Q: A proline sits in a short loop between helices, beside a stretch of hydrophobic side chains. That is the site on the target, a metallopeptidase family protein from Planctomycetota, and the binder is a nanobody.

Target sequence: MSEQWSARMRERFDKIVESVLAELPKSIHALLEESPLIVEDFPSDDFMRSLDMDPQNEDLCGLHSGSAITERSVSASGELPETIQIFRRGILDAAGGWDATTDEDGEPMGGESAVEREIRITILHEIGHHFGLSEEDLDRLGYG

Starting nanobody: EVQLVESGGGLVQAGGSLRLSCVASGITGGLVFMAWYRQPPGNERDWVATIFGDNTFYADSVKGRFTVSRDNAKNTLYLQMNSLEPEDTATYYCWDALDAIWGQGTLVTVSS

How do they meet?

A: All structures and binding outcomes here are computer predictions, not measurements. With the nanobody numbered sequentially, its Phe33 and Trp47 lie against that proline, target Pro25. CDR2 covers target Ser27 and Phe131, while CDR3 reaches Arg120, Leu124 and Tyr143.

Q: The first round puts Thr50Ser and Phe57Val into the nanobody's CDR2. What happens?

A: The pair is strongly disfavored by the calculation, so the starting design remains the running best. Thr50 hydrogen-bonds to target Ser27, and Phe57 touches Ser27 and Phe131. With both side chains shortened, the model finds no reliable binding arrangement, and neither mutation can be singled out.

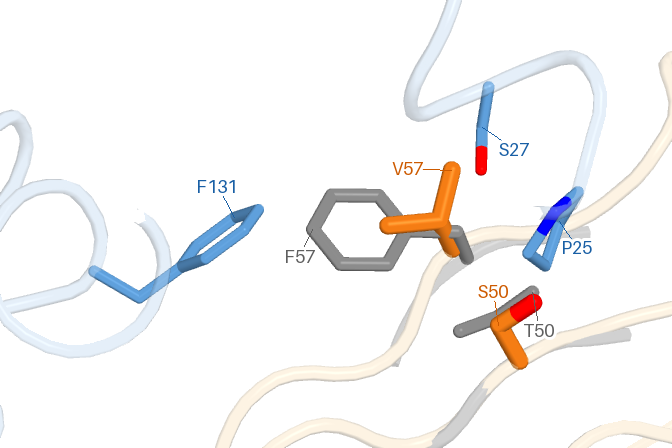
Thr50Ser and Phe57Val, with old side chains gray, new ones orange, and target Pro25, Ser27 and Phe131 blue. Throughout, dashed lines are the polar contacts of just the one model drawn; some don't hold up in repeat predictions, and the text doesn't count them.

Q: What about Ala35Val, in CDR1?

A: It is expected to help, and becomes the running best. Ala35 has no steady contact, whereas valine reaches target Pro25, plausibly a good nonpolar match for its ring. The binder's Tyr37 and Trp95 lose Pro25 in exchange, and its Phe52 gains target Leu141.

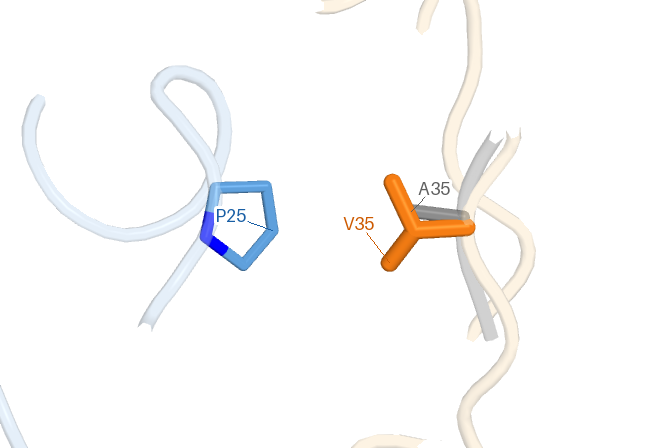
Ala35Val beside target Pro25.

Q: And Phe52Ile, in CDR2?

A: It scores about level with the running best and is not kept. Isoleucine retains target Phe131 and Leu133 but gives up Ile127, Gly128 and Leu141. The binder's Ala97 regains target Leu124, which may compensate. An aromatic ring seems dispensable here.

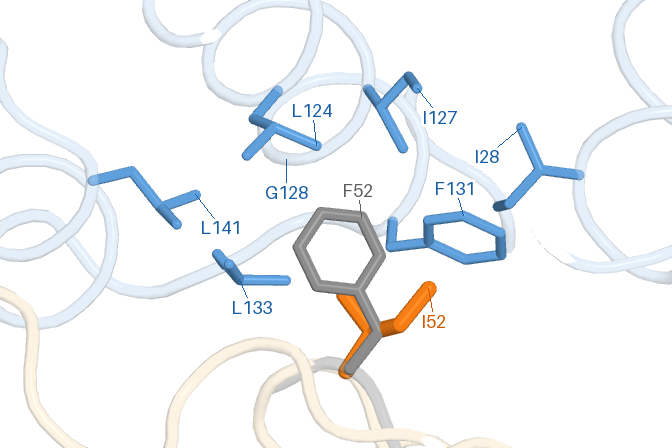
Phe52Ile among target Ile127, Gly128, Phe131, Leu133 and Leu141.

Q: How do Asp99Glu and Ala100Pro fare in CDR3?

A: The calculation favors them, and both join the running best. Asp99 has no steady partner, but Glu99 makes a backbone hydrogen bond with target Arg117. Pro100 rests against Arg120, which alanine only grazes. The binder's Ala97 and Leu98 add backbone hydrogen bonds with Arg120 and Arg117, respectively. Proline may steady the loop, though the credit belongs to the pair.

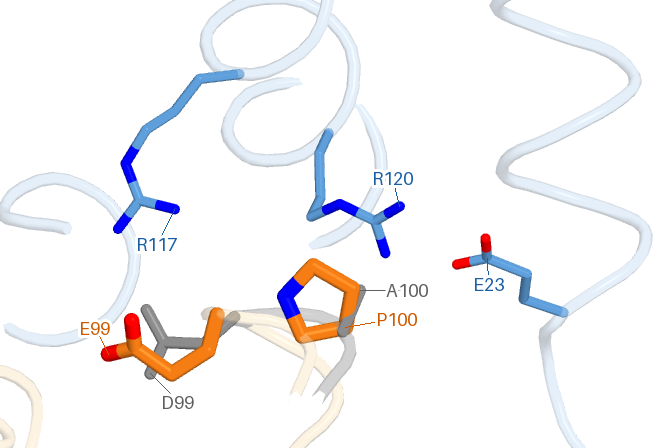
Asp99Glu and Ala100Pro near target Glu23, Arg117 and Arg120.

Q: Next come Val35Thr and Phe57Ile.

A: That design is much less likely to bind, by the model, and is dropped. Thr35 still meets target Pro25, and Ile57 keeps Phe131. However, position 57 loses target Ser27, and so does the hydrogen bond from the binder's Thr50. Leaving that hydroxyl without these partners may be part of the cost.

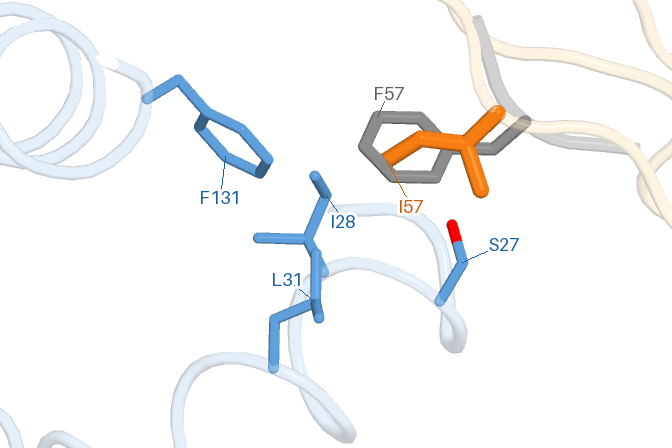
Phe57Ile near target Ser27, Ile28, Leu31 and Phe131.

Q: What of Gly29Phe, in CDR1, with Phe57Tyr?

A: They score far below the running best, which stands. Gly29 only brushes target Arg140, and Phe57 lies against Ser27 and Phe131. Both replacements add bulk, and losing glycine restricts the backbone, but no dependable complex emerges to show what matters.

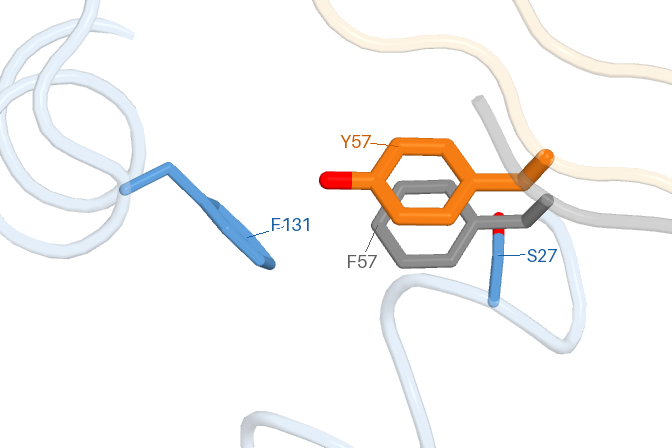
Phe57Tyr beside target Ser27 and Phe131.

Q: Suppose Val35Ala restores the alanine, alongside Phe57Ser.

A: This is expected to help, and both are carried forward. Ser57 gives up target Phe131 but hydrogen-bonds to Ser27, suggesting that a small polar group suits this spot. Ala35 hardly reaches target Pro25, while the binder's Trp95 recovers Pro25 and Leu24. Valine's earlier advantage may depend on its surroundings, since this round does not separate the two mutations.

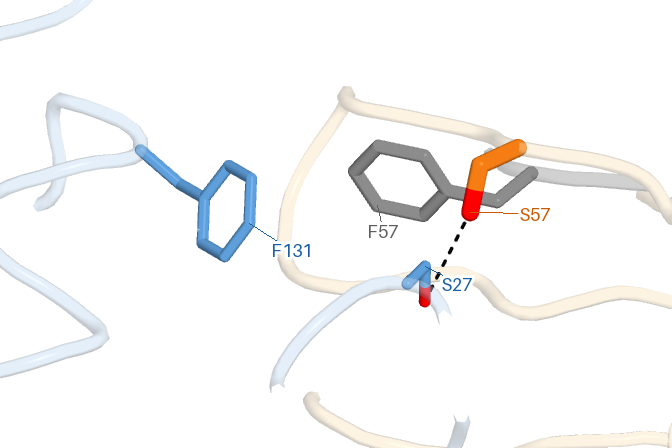
Phe57Ser beside target Ser27 and Phe131.

Q: How about Gly30Asp in CDR1 and Asn55Phe in CDR2?

A: The model strongly disfavors them, and neither is kept. Asp30 presses against target Leu141, which glycine scarcely touches, and Phe55 meets Phe131 just as asparagine does. The binder's Leu98 loses target Gly142. A charge against leucine could be costly, but the contacts do not settle the cause.

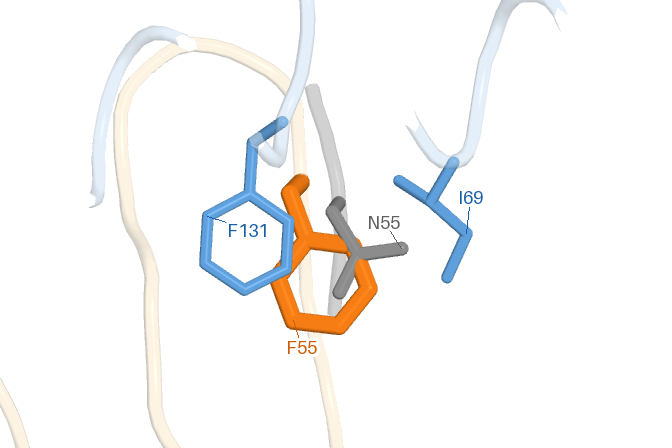
Asn55Phe near target Ile69 and Phe131.

Q: And Val32Leu with Phe33Met, both in CDR1?

A: They score below the running best and are set aside. Leu32 keeps target Leu141 and Tyr143 and adds Leu124 and Leu138. Met33 holds Pro25 and Ile28 but loses the ring's contacts with Leu24 and Leu124. The backbone hydrogen bonds from the binder's Ala97 and Leu98 also vanish, so the repacking may disturb CDR3.

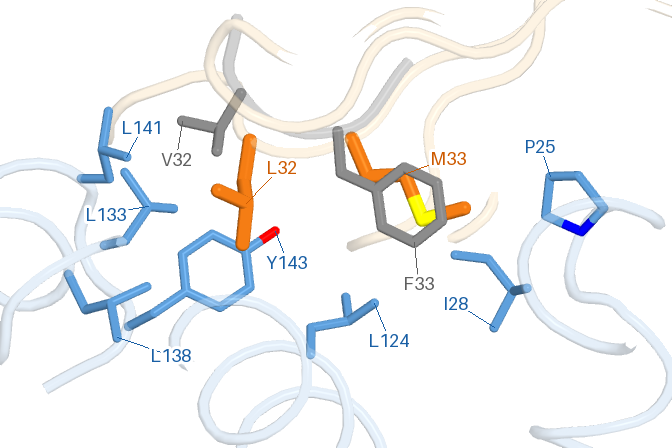
Val32Leu and Phe33Met among target Pro25, Ile28, Leu124, Leu138, Leu141 and Tyr143.

Q: What does Val32Tyr do with Leu98Asn, in CDR3?

A: The combination is expected to hurt badly, leaving the running best unchanged. Val32 and Leu98 both give target Tyr143 nonpolar company, and also meet Leu141 and Gly142, respectively. A bulky ring and a polar amide might each fit poorly there, but the model yields no trustworthy placement to inspect.

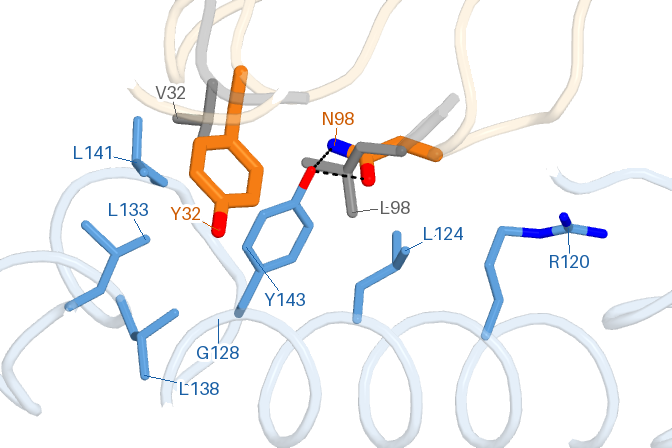
Val32Tyr and Leu98Asn near target Leu124, Leu141 and Tyr143.

Q: Now Phe52Ile is paired with Ser57Glu.

A: The calculation sees little difference, so neither is adopted. Ile52 keeps target Phe131 and gains Ile28, while losing Ile127, Gly128 and Leu133. Glu57 touches Ser27 without serine's hydrogen bond. The binder's Asn55 picks up a hydrogen bond to the backbone of target Phe131, perhaps offsetting the losses. The bond from Ser57 therefore looks replaceable.

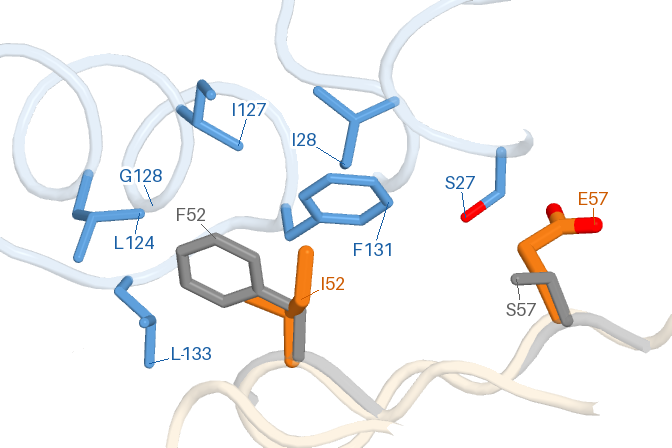
Phe52Ile and Ser57Glu near target Ser27, Ile28, Ile127, Phe131 and Leu133.

Q: What about Ser57Ala with Leu98Asn?

A: Binding is far less likely, by the model, and the pair is discarded. Alanine cannot make serine's side-chain hydrogen bond to target Ser27, and asparagine replaces the nonpolar surface facing Gly142 and Tyr143. Again no credible complex forms. Leu98Asn is common to both setbacks, which makes it a suspect, though it is never tried alone.

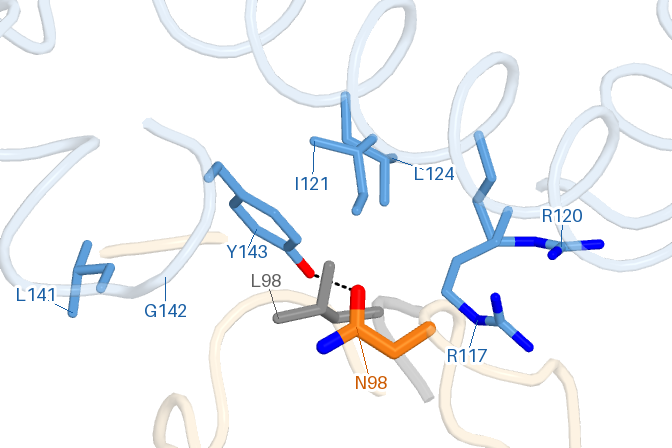
Leu98Asn near target Arg117, Leu124, Gly142 and Tyr143.

Q: How do Phe33Leu and Thr50Ile do?

A: They are heavily disfavored, and the running best holds. Phe33 spans target Leu24, Pro25, Ile28 and Leu124, while Thr50 touches Pro25 and hydrogen-bonds to Ser27. The mutations remove a broad ring and a hydroxyl. Either loss could matter, but the predicted placement is too uncertain to tell.

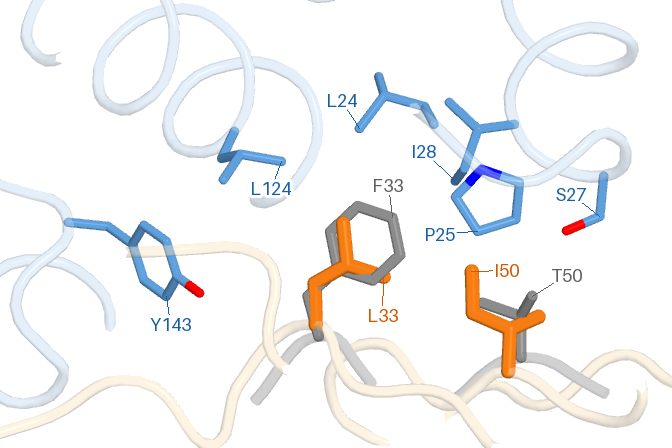
Phe33Leu and Thr50Ile near target Leu24, Pro25, Ser27, Ile28 and Leu124.

Q: And Phe33Trp with Glu99Gln?

A: This pair scores far below the running best and is not retained. Tryptophan may be too large for phenylalanine's place between target Pro25 and Leu124, and glutamine removes a negative charge near Arg117. Both explanations are tentative, because the model settles on no convincing arrangement.

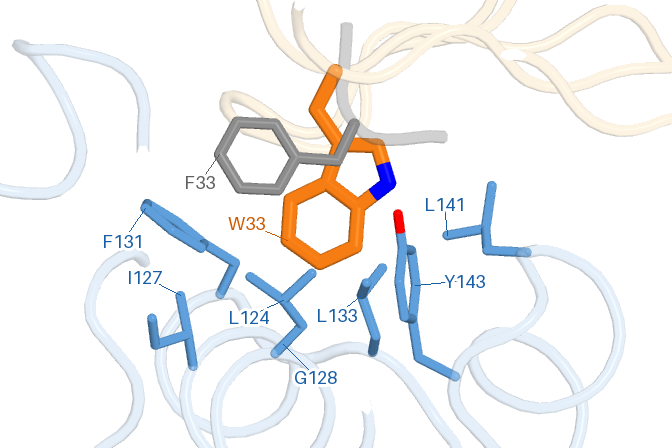
Phe33Trp near target Leu124, Ile127, Phe131, Leu141 and Tyr143.

Q: What follows from Thr28Glu, in CDR1, with Glu99Asp?

A: They are expected to hurt, so both are left out. The binder's Thr28 has no steady contact, and Glu28 merely skims target Leu141. Asp99 trades the backbone hydrogen bond with target Arg117 for a salt bridge, while the binder's Leu98 gains Ile121 and loses Gly142. Exposed salt bridges often gain little over hydration, but either mutation could be responsible.

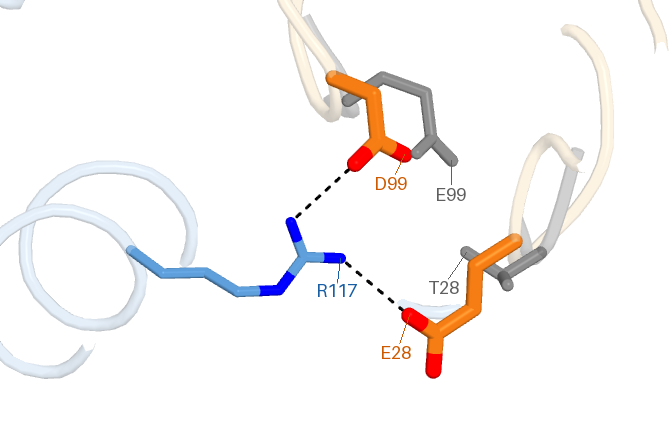
Thr28Glu and Glu99Asp, shown with target Arg117.

Q: Which design comes out best overall?

A: The one from the seventh round, which carries Phe57Ser, Asp99Glu and Ala100Pro, with position 35 back at alanine. It scores far above the start, and its interface is predicted with confidence.

Final nanobody: EVQLVESGGGLVQAGGSLRLSCVASGITGGLVFMAWYRQPPGNERDWVATIFGDNTSYADSVKGRFTVSRDNAKNTLYLQMNSLEPEDTATYYCWDALEPIWGQGTLVTVSS

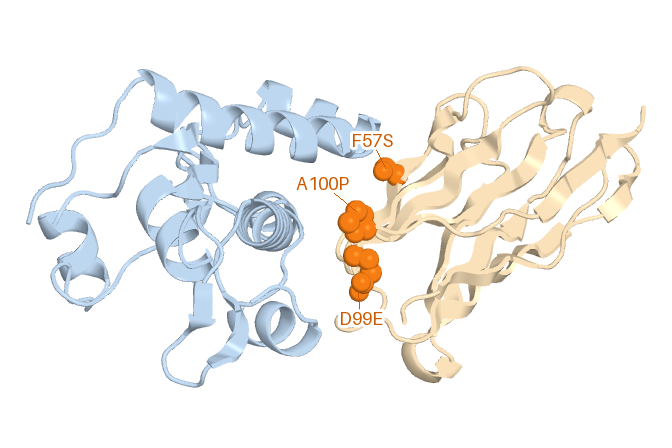
The whole final complex, with the target pale blue, the binder pale orange, and side chains that differ from the start as orange spheres.

Q: So what does this target want from a binder?

A: The predictions favor nonpolar cover with a few well-placed hydrogen bonds. The binder's Phe33, Trp47 and Trp95 surround target Pro25, while Val32 and Leu98 meet Tyr143. Position 52 faces target Phe131 and accepts phenylalanine or isoleucine, with Asn55 alongside. At target Ser27, the favored partners are the small hydroxyl side chains of Thr50 and Ser57, although glutamate at 57 is tolerated alongside Ile52. In CDR3, Glu99 and Pro100 together support backbone hydrogen bonds with target Arg117 and Arg120.

The predictions argue against replacing Phe33 or Thr50, enlarging Val32, making Leu98 polar, or swapping the CDR1 glycines at 29 and 30 for larger residues. Each of those warnings comes from paired mutations, so it marks a risk without isolating a cause.